Student: The binder covers a surface of loops, strands and a short helical stretch on 5-formyltetrahydrofolate cyclo-ligase from Halieaceae.

Target: MPDWHLLQRIGLYLAADGEIDPSLLAEQLLTEGKQVYLPVIQDDKTLQFGRWQGSADELIANRYGISEPRPESTRAATVTLDCICLPLVAWSETGKRLGMGGGYYDRTLADLSGPLRVGLGYEMQREDALPGDAWDVDLDFVATEAALYRCRT

Starting minibinder, 73 residues: SIERFRGLSREELIRLAKKYRERFKEGDLRGFNRFLLLQQFMKRGKVSEEERERLYKEMKEAFEEWLERRLAQ

Predicted complex (target, then binder):
């Protein structure tokens, strides 16, 4: 198991639909003095990450109506993050996940080996027969309300 | 938040859990999150473990049906 308390630069997301809402996790990380980053959609359909210190006034709606950090916020290259928490609506113990369909995380994390990839999900969303594509990004861990799973893939 | 659940009777909590399941089945995926939050709240109160387990099973069936349709698209 990684030494989680040593992780400093954490990518989160803002929940929109059936994904678990990481708002309390974000609050806890900020209280611990860690850096939280939120996704910023790029023109090439990848994600950049912008610093967020917990205030709604740091956010602006993008052209898709999705809240993201303002352009003035510090940006982090994805490879420099220690951990990225990925939204999902289904997950497997082998690290497969089903997102909302945009493919942004898969494109952003393709061929990267830097940040730990943590799915945030519910036990009920577990589906061990979940299919995966060759270019889908697999999870290193899934954290649920009941447990932390180390994925074998 | 959990504040919306305080003061509800056993029957009202059960009705609300079923309402969130129906919202999810109608396409409101936020019903899924709200159901799971309500499930945690109900562990401390008036709804028996048997009733909670039945509600959970019914929601899991709704989720599995939704997932099958999602994967078939």
């Amino acid at each position: 198991m990684p030494d989680w308390h040593l992780l400093q630069r954490i990518g989160l997301y803002l929940a929109a639909d059936g994904e678990i809402d990481p708002s309390l996790l974000a609050e806890q990380l900020l209280t611990e003095g860690k850096q939280v980053y939120l996704p910023v959609i790029q023109d090439d359909k990848t994600l950049q990450f912008g610093r967020w210190q917990g205030s709604a006034d740091e956010l602006i709606a993008n052209r898709y109506g999705i809240s993201e950090p303002r352009p003035e916020s510090t940006r982090a290259a994805t490879v420099t993050l220690d951990c990225i928490c990925l939204p999902l609506v289904a997950w497997s113990e082998t690290g497969k996940r089903l997102g909302m369909g945009g493919g942004y995380y898969d494109r952003t994390l393709a061929d990267l080996s830097g940040p730990l990839r943590v799915g945030l999900g519910y036990e009920m969303q577990r589906e061990d027969a979940l299919p995966g594509d060759a270019w889908d990004v697999d999870l290193d861990f899934v954290a649920t309300e009941a447990a932390l799973y180390r994925c074998r893939t | 938040s959990i504040e919306r659940f305080r003061g509800l009777s056993r029957e009202e909590l059960i009705r609300l859990a079923k309402k969130y399941r129906e919202r999810f089945k109608e396409g409101d995926l936020r019903g899924f999150n709200r159901f799971l939050l309500l499930q945690q709240f109900m562990k401390r109160g008036k709804v028996s473990e048997e009733e909670r387990e039945r509600l959970y099973k019914e929601m899991k069936e709704a989720f599995e049906e939704w997932l099958e349709r999602r994967l078939a698209q």

Tutor: The binder meets that surface with its second and third helices. All structures and outcomes here are computed, not measured, and real binding may differ.

Student: The first step is p.Tyr56Trp in the binder's third helix, where tyrosine rests against target Met124. Does it improve recognition?

Tutor: No, predicted recognition worsens. Tryptophan still touches Met124, but the binder shifts, and its Phe32 leaves target Met124 and Gln125. The larger ring may not fit the original arrangement.

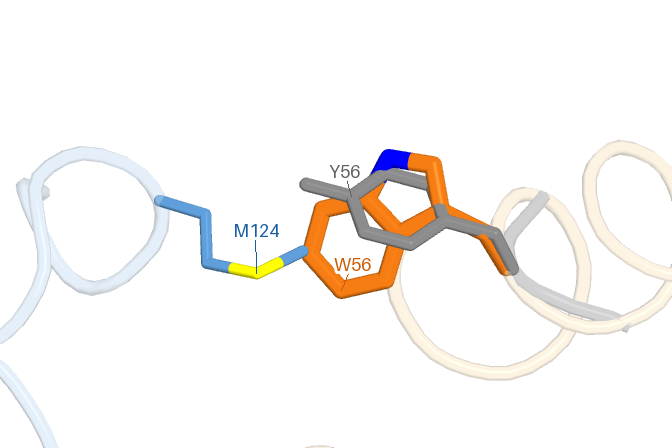
The p.Tyr56Trp substitution beside target Met124, with the old side chain gray, the new one orange and the target blue. Throughout, dashed lines are the polar contacts of just the one model drawn; a bond that most other predictions lack is treated as absent in the text.

Student: In the second helix, binder Phe32 contacts target Tyr122, Met124 and Gln125, while binder Asn33 hydrogen-bonds to target Tyr122 and the Glu19 backbone. Does p.Phe32Tyr + p.Asn33Thr tighten or loosen the modelled complex?

Tutor: It loosens it. The binder moves, both new residues meet target Val89, and threonine bonds to the target's Asp17 backbone. Either substitution could be responsible.

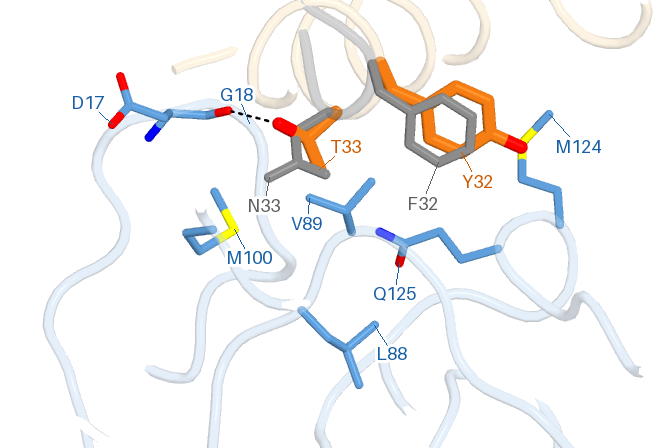
The p.Phe32Tyr + p.Asn33Thr pair with target Asp17, Val89 and Met124.

Student: Binder Leu29 lies against target Asp17 and Met100, and binder Tyr56 against target Met124. Is p.Leu29Glu + p.Tyr56Phe predicted to improve on the start?

Tutor: No, it is a large setback, and the binder cannot be placed reliably. A carboxylate near target Asp17 might be repelled, but the lost tyrosine hydroxyl could also matter.

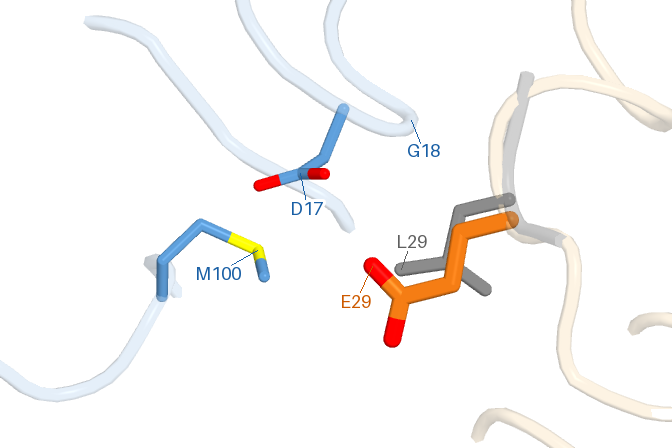
The p.Leu29Glu substitution laid onto the earlier pose, near target Asp17, Gly18 and Met100.

Student: Should p.Tyr56Asn + p.Arg70Tyr go into affinity maturation? Besides the tyrosine on target Met124, it replaces a third-helix arginine that touches target Leu98 and bonds to the Gly99 backbone.

Tutor: No; it seems to undermine predicted binding. Asparagine only grazes Met124, and the new tyrosine keeps Leu98 but lacks the backbone bond. Binder Glu64 also approaches the like-charged target Glu127. Each could contribute.

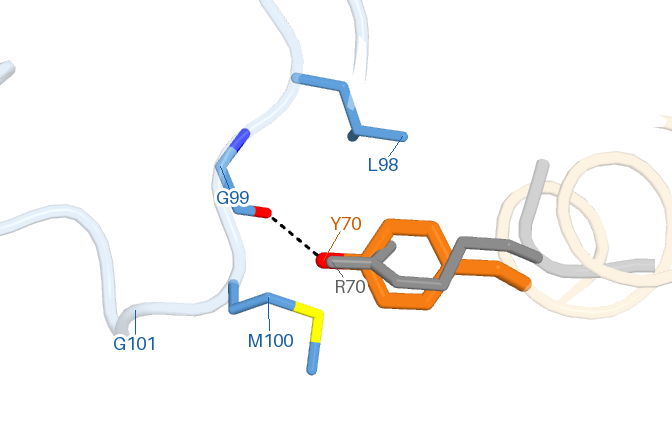
The p.Arg70Tyr substitution beside target Leu98, Gly99 and Met100.

Student: Binder Leu37, in the second helix, has no lasting target contact. Is p.Leu37Met an improvement or a regression?

Tutor: A predicted improvement, making this the best design so far. Methionine has no stable contact either, but binder Asn33 and Arg70 gain hydrogen bonds to the target backbone at Gly18 and Met100, respectively. Its flexible side chain may help the helices settle.

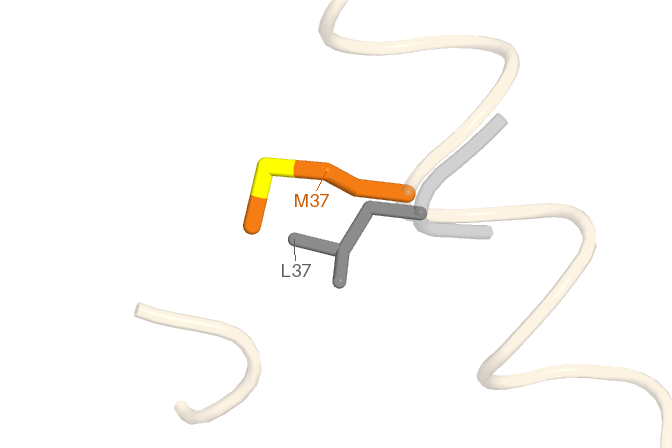
The p.Leu37Met substitution, with no target residue close enough to draw.

Student: With Met37 carried forward, is p.Asn33Thr + p.Phe63Met likely to strengthen binding? The asparagine bonds to target Gly18, Glu19 and Tyr122, and the third-helix phenylalanine covers target Met124 and Gln125.

Tutor: No, binding is expected to weaken. In a shifted pose, threonine bonds to the target's Asp17 backbone, and methionine meets target Leu98 and Glu127. Their effects cannot be separated here.

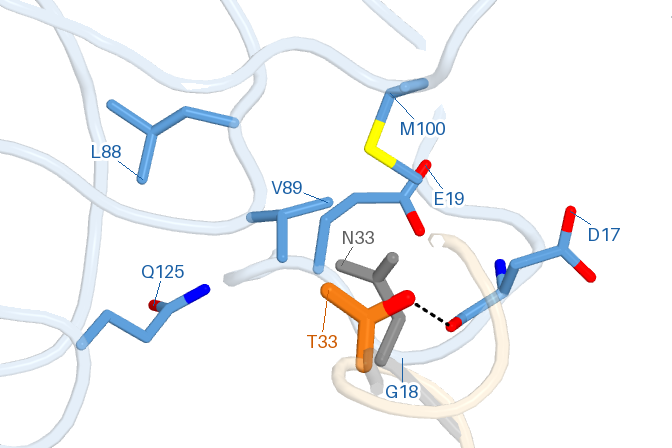
The p.Asn33Thr substitution near target Asp17, Gly18, Glu19 and Val89.

Student: Does p.Phe32Tyr alone improve recognition? It adds a hydroxyl to the ring lying against target Tyr122, Met124 and Gln125.

Tutor: No, predicted recognition worsens sharply. Tyrosine moves to target Val89 and bonds to target Glu127, while binder Asn33 loses its bonds to the target backbone. The original site probably accommodates the polar hydroxyl poorly.

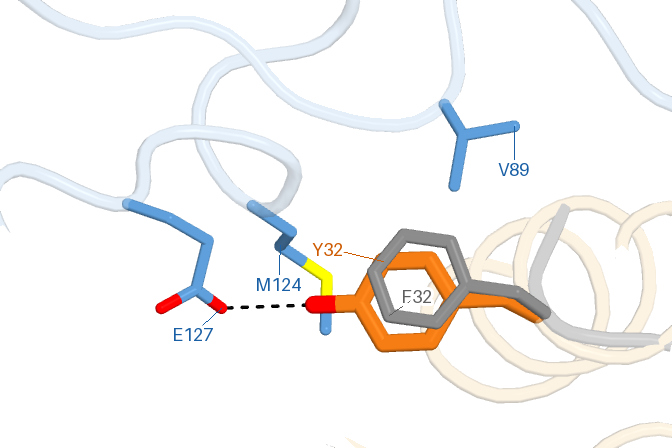
The p.Phe32Tyr substitution with target Val89, Met124 and Glu127.

Student: And p.Asn33Thr alone, replacing the hydrogen-bond partner of target Gly18, Glu19 and Tyr122? Does the modelled complex tighten or loosen?

Tutor: It loosens. Threonine touches Gly18 but makes none of those bonds. Shorter and branched near the backbone, it probably cannot match the reach of asparagine's amide.

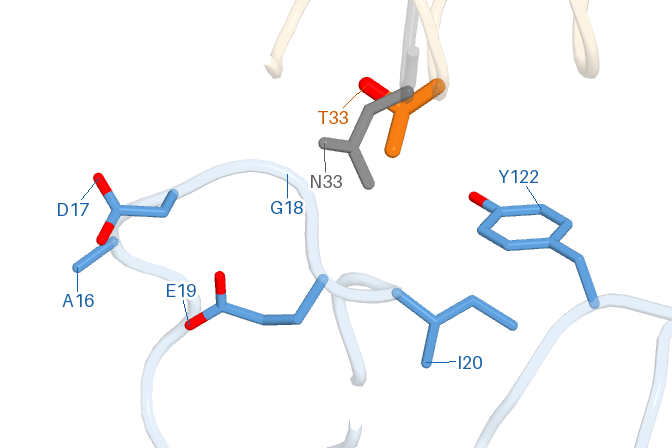
The p.Asn33Thr substitution beside target Gly18, Glu19 and Tyr122.

Student: Is p.Phe32Tyr + p.Tyr56Lys predicted to beat the best design so far? Both original rings touch target Met124.

Tutor: No, it falls behind. Both replacements still touch Met124, and the new tyrosine bonds to its backbone. However, the binder shifts and its Asn33 trades bonds to target Gly18 and Glu19 for others, apparently a poor exchange.

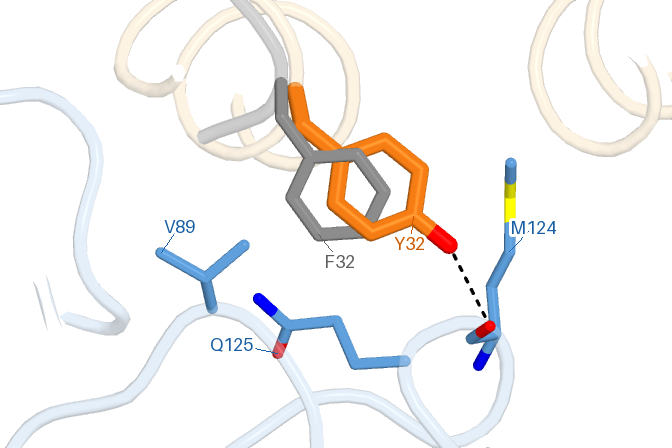
The p.Phe32Tyr substitution with target Val89, Met124 and Gln125.

Student: Binder Gln40, in the second helix, just brushes target Glu145. Should p.Gln40Glu go into affinity maturation?

Tutor: No; it appears to reduce predicted binding. Two negative charges now sit close together and probably repel. The bonds gained with binder Met37 also disappear.

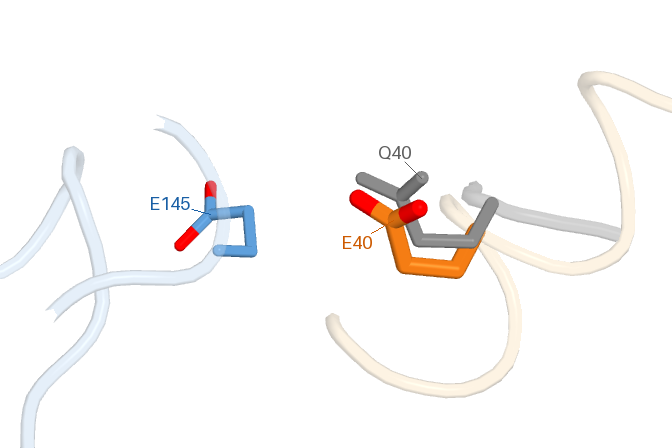
The p.Gln40Glu substitution beside target Glu145.

Student: Is p.Gln39Tyr + p.Gln40Glu an improvement or a regression? It replaces that same glutamine and its neighbor, which has no persistent target contact.

Tutor: A predicted improvement, and the new best design so far. Binder Glu40 remains near target Glu145, and binder Tyr39 finds no steady partner on the target. Since glutamate alone does worse, tyrosine appears to supply the benefit in this pairing, though the contacts do not explain how.

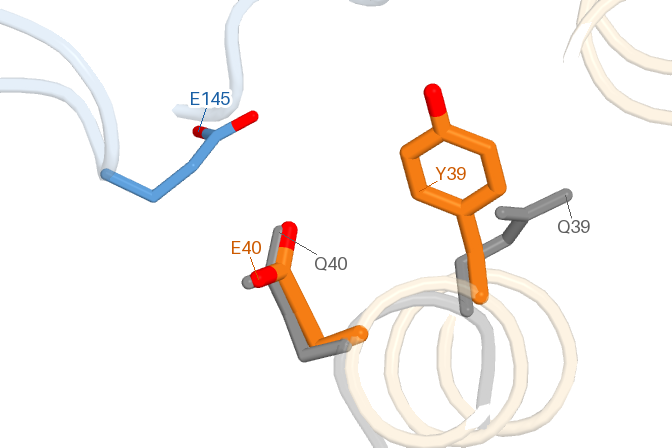
The p.Gln39Tyr + p.Gln40Glu pair with target Glu145.

Student: The binder now carries Met37, Tyr39 and Glu40. Is p.Asn33Thr + p.Leu36Ala likely to strengthen binding? The asparagine holds the target backbone at Gly18 and Glu19, and the leucine, a helical turn away, meets target Tyr122 and Met124.

Tutor: No, weaker binding is predicted. Threonine keeps only the Gly18 bond, and the small alanine reaches Tyr122 but not Met124. Both losses could count.

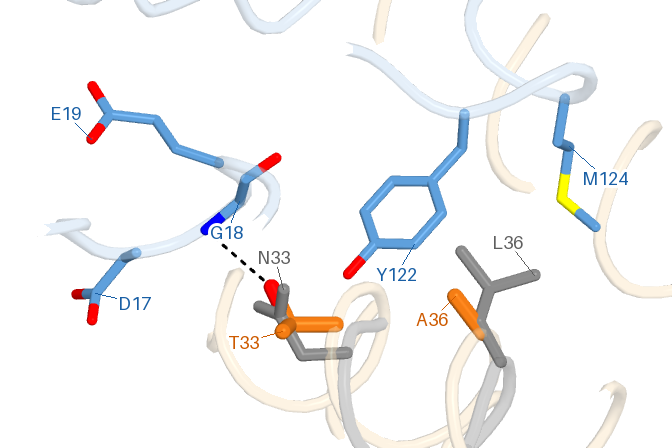
The p.Asn33Thr + p.Leu36Ala pair with target Gly18, Glu19, Tyr122 and Met124.

Student: Does p.Phe32Tyr improve recognition in this background, where phenylalanine still meets target Tyr122, Met124 and Gln125?

Tutor: No, predicted recognition is far worse. No dependable pose emerges from which to read contacts, but the result fits a site that tolerates the hydroxyl badly.

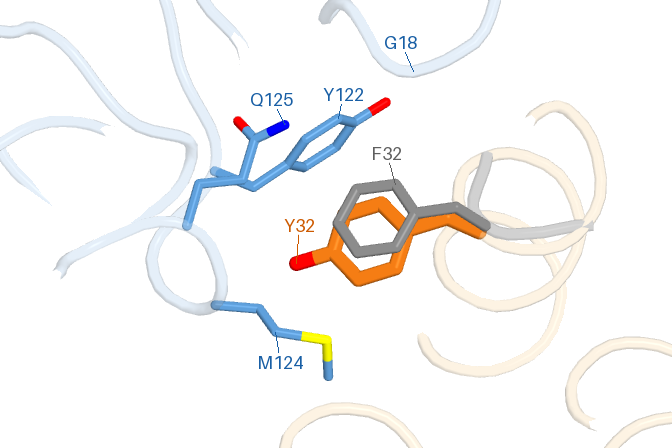
The p.Phe32Tyr substitution laid onto the earlier pose, near target Tyr122, Met124 and Gln125.

Student: Does p.Glu26Lys + p.Asn33Thr tighten or loosen the modelled complex? The first-helix glutamate has no regular target contact, while the asparagine bonds to target Gly18 and Glu19.

Tutor: It loosens it. Lysine gains no lasting contact, and threonine only skims target Gly18 and Tyr122. The missing bonds are a plausible cause, though the charge reversal may contribute.

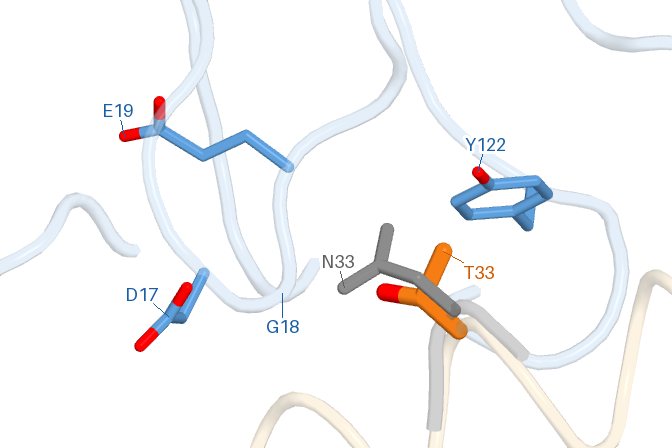
The p.Asn33Thr substitution near target Gly18, Glu19 and Tyr122.

Student: Is p.Phe63Met alone a predicted improvement? It removes a ring from target Met124 and Gln125.

Tutor: No, it is a large step backward. Methionine goes to target Leu98 and Glu127, and the binder shifts, pulling its Leu29 off target Asp17 and Met100. A flat, rigid ring probably holds the pose better than a flexible chain.

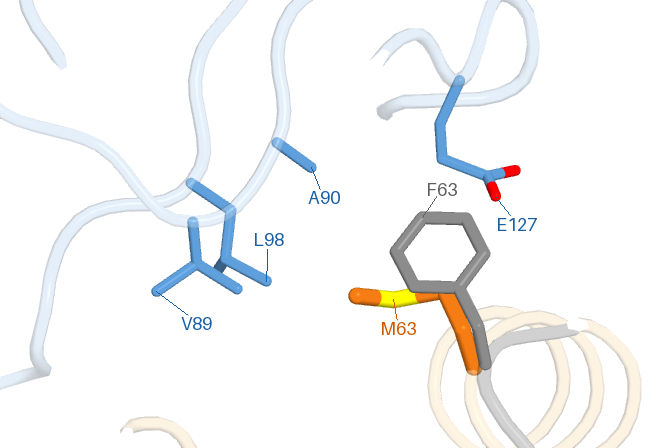
The p.Phe63Met substitution with target Val89, Ala90, Leu98 and Glu127.

Student: Should p.Asn33Thr alone go into maturation of this design, replacing the amide that holds target Gly18 and Glu19?

Tutor: No; it seems to weaken predicted binding. Threonine makes only glancing contact with those residues and target Tyr122, again suggesting that it cannot bridge the loop as asparagine does.

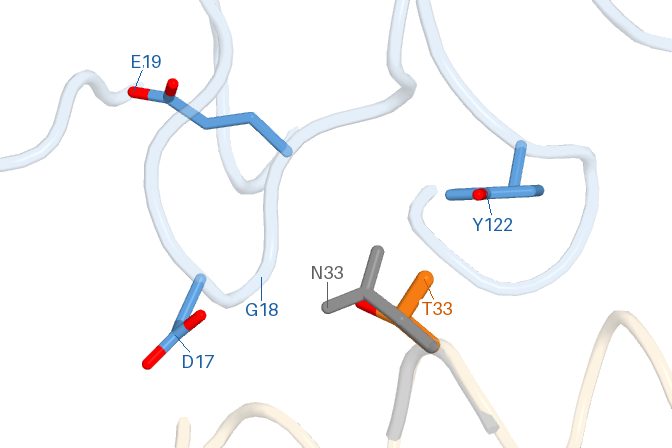
The p.Asn33Thr substitution with target Asp17, Gly18, Glu19 and Tyr122.

Student: Which design is best overall?

Tutor: The one carrying p.Leu37Met + p.Gln39Tyr + p.Gln40Glu. It is predicted to be far better than the start, with a confidently modelled interface.

Final sequence: SIERFRGLSREELIRLAKKYRERFKEGDLRGFNRFLMLYEFMKRGKVSEEERERLYKEMKEAFEEWLERRLAQ

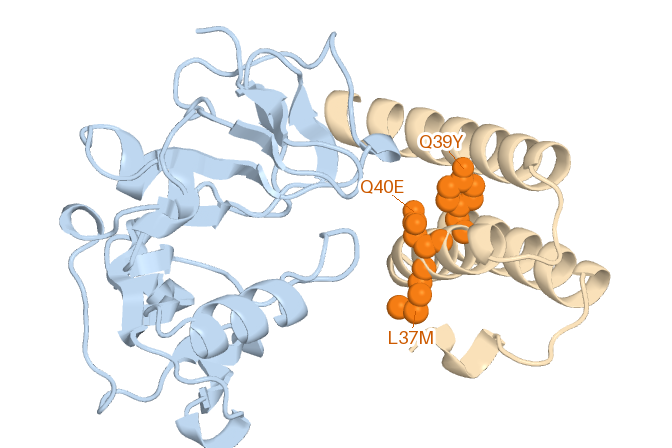
The final complex, with the target pale blue, the binder pale orange and the substituted side chains as orange spheres.

Student: What does this target want from a binder?

Tutor: The predictions favor a largely hydrophobic collar around target Met124, formed by binder Phe32, Leu36, Tyr56, Met59, Lys60 and Phe63. They also favor hydrogen bonds to the target's loop backbones, from binder Asn33 to Gly18 and Glu19, and from binder Arg70 to Gly99 and Met100. Binder Leu29, Trp66, Leu67 and Leu71 extend the packing. The gains appear to come indirectly, from binder Met37 and from Tyr39 alongside Glu40.

Single substitutions in the binder argue against tyrosine at 32 and methionine at 63 above all, and also against threonine at 33, tryptophan at 56, and glutamate at 40 without Tyr39. Glutamate at 29, alanine at 36 and tyrosine at 70 appear only in losing pairs, so the predicted case against them is less certain.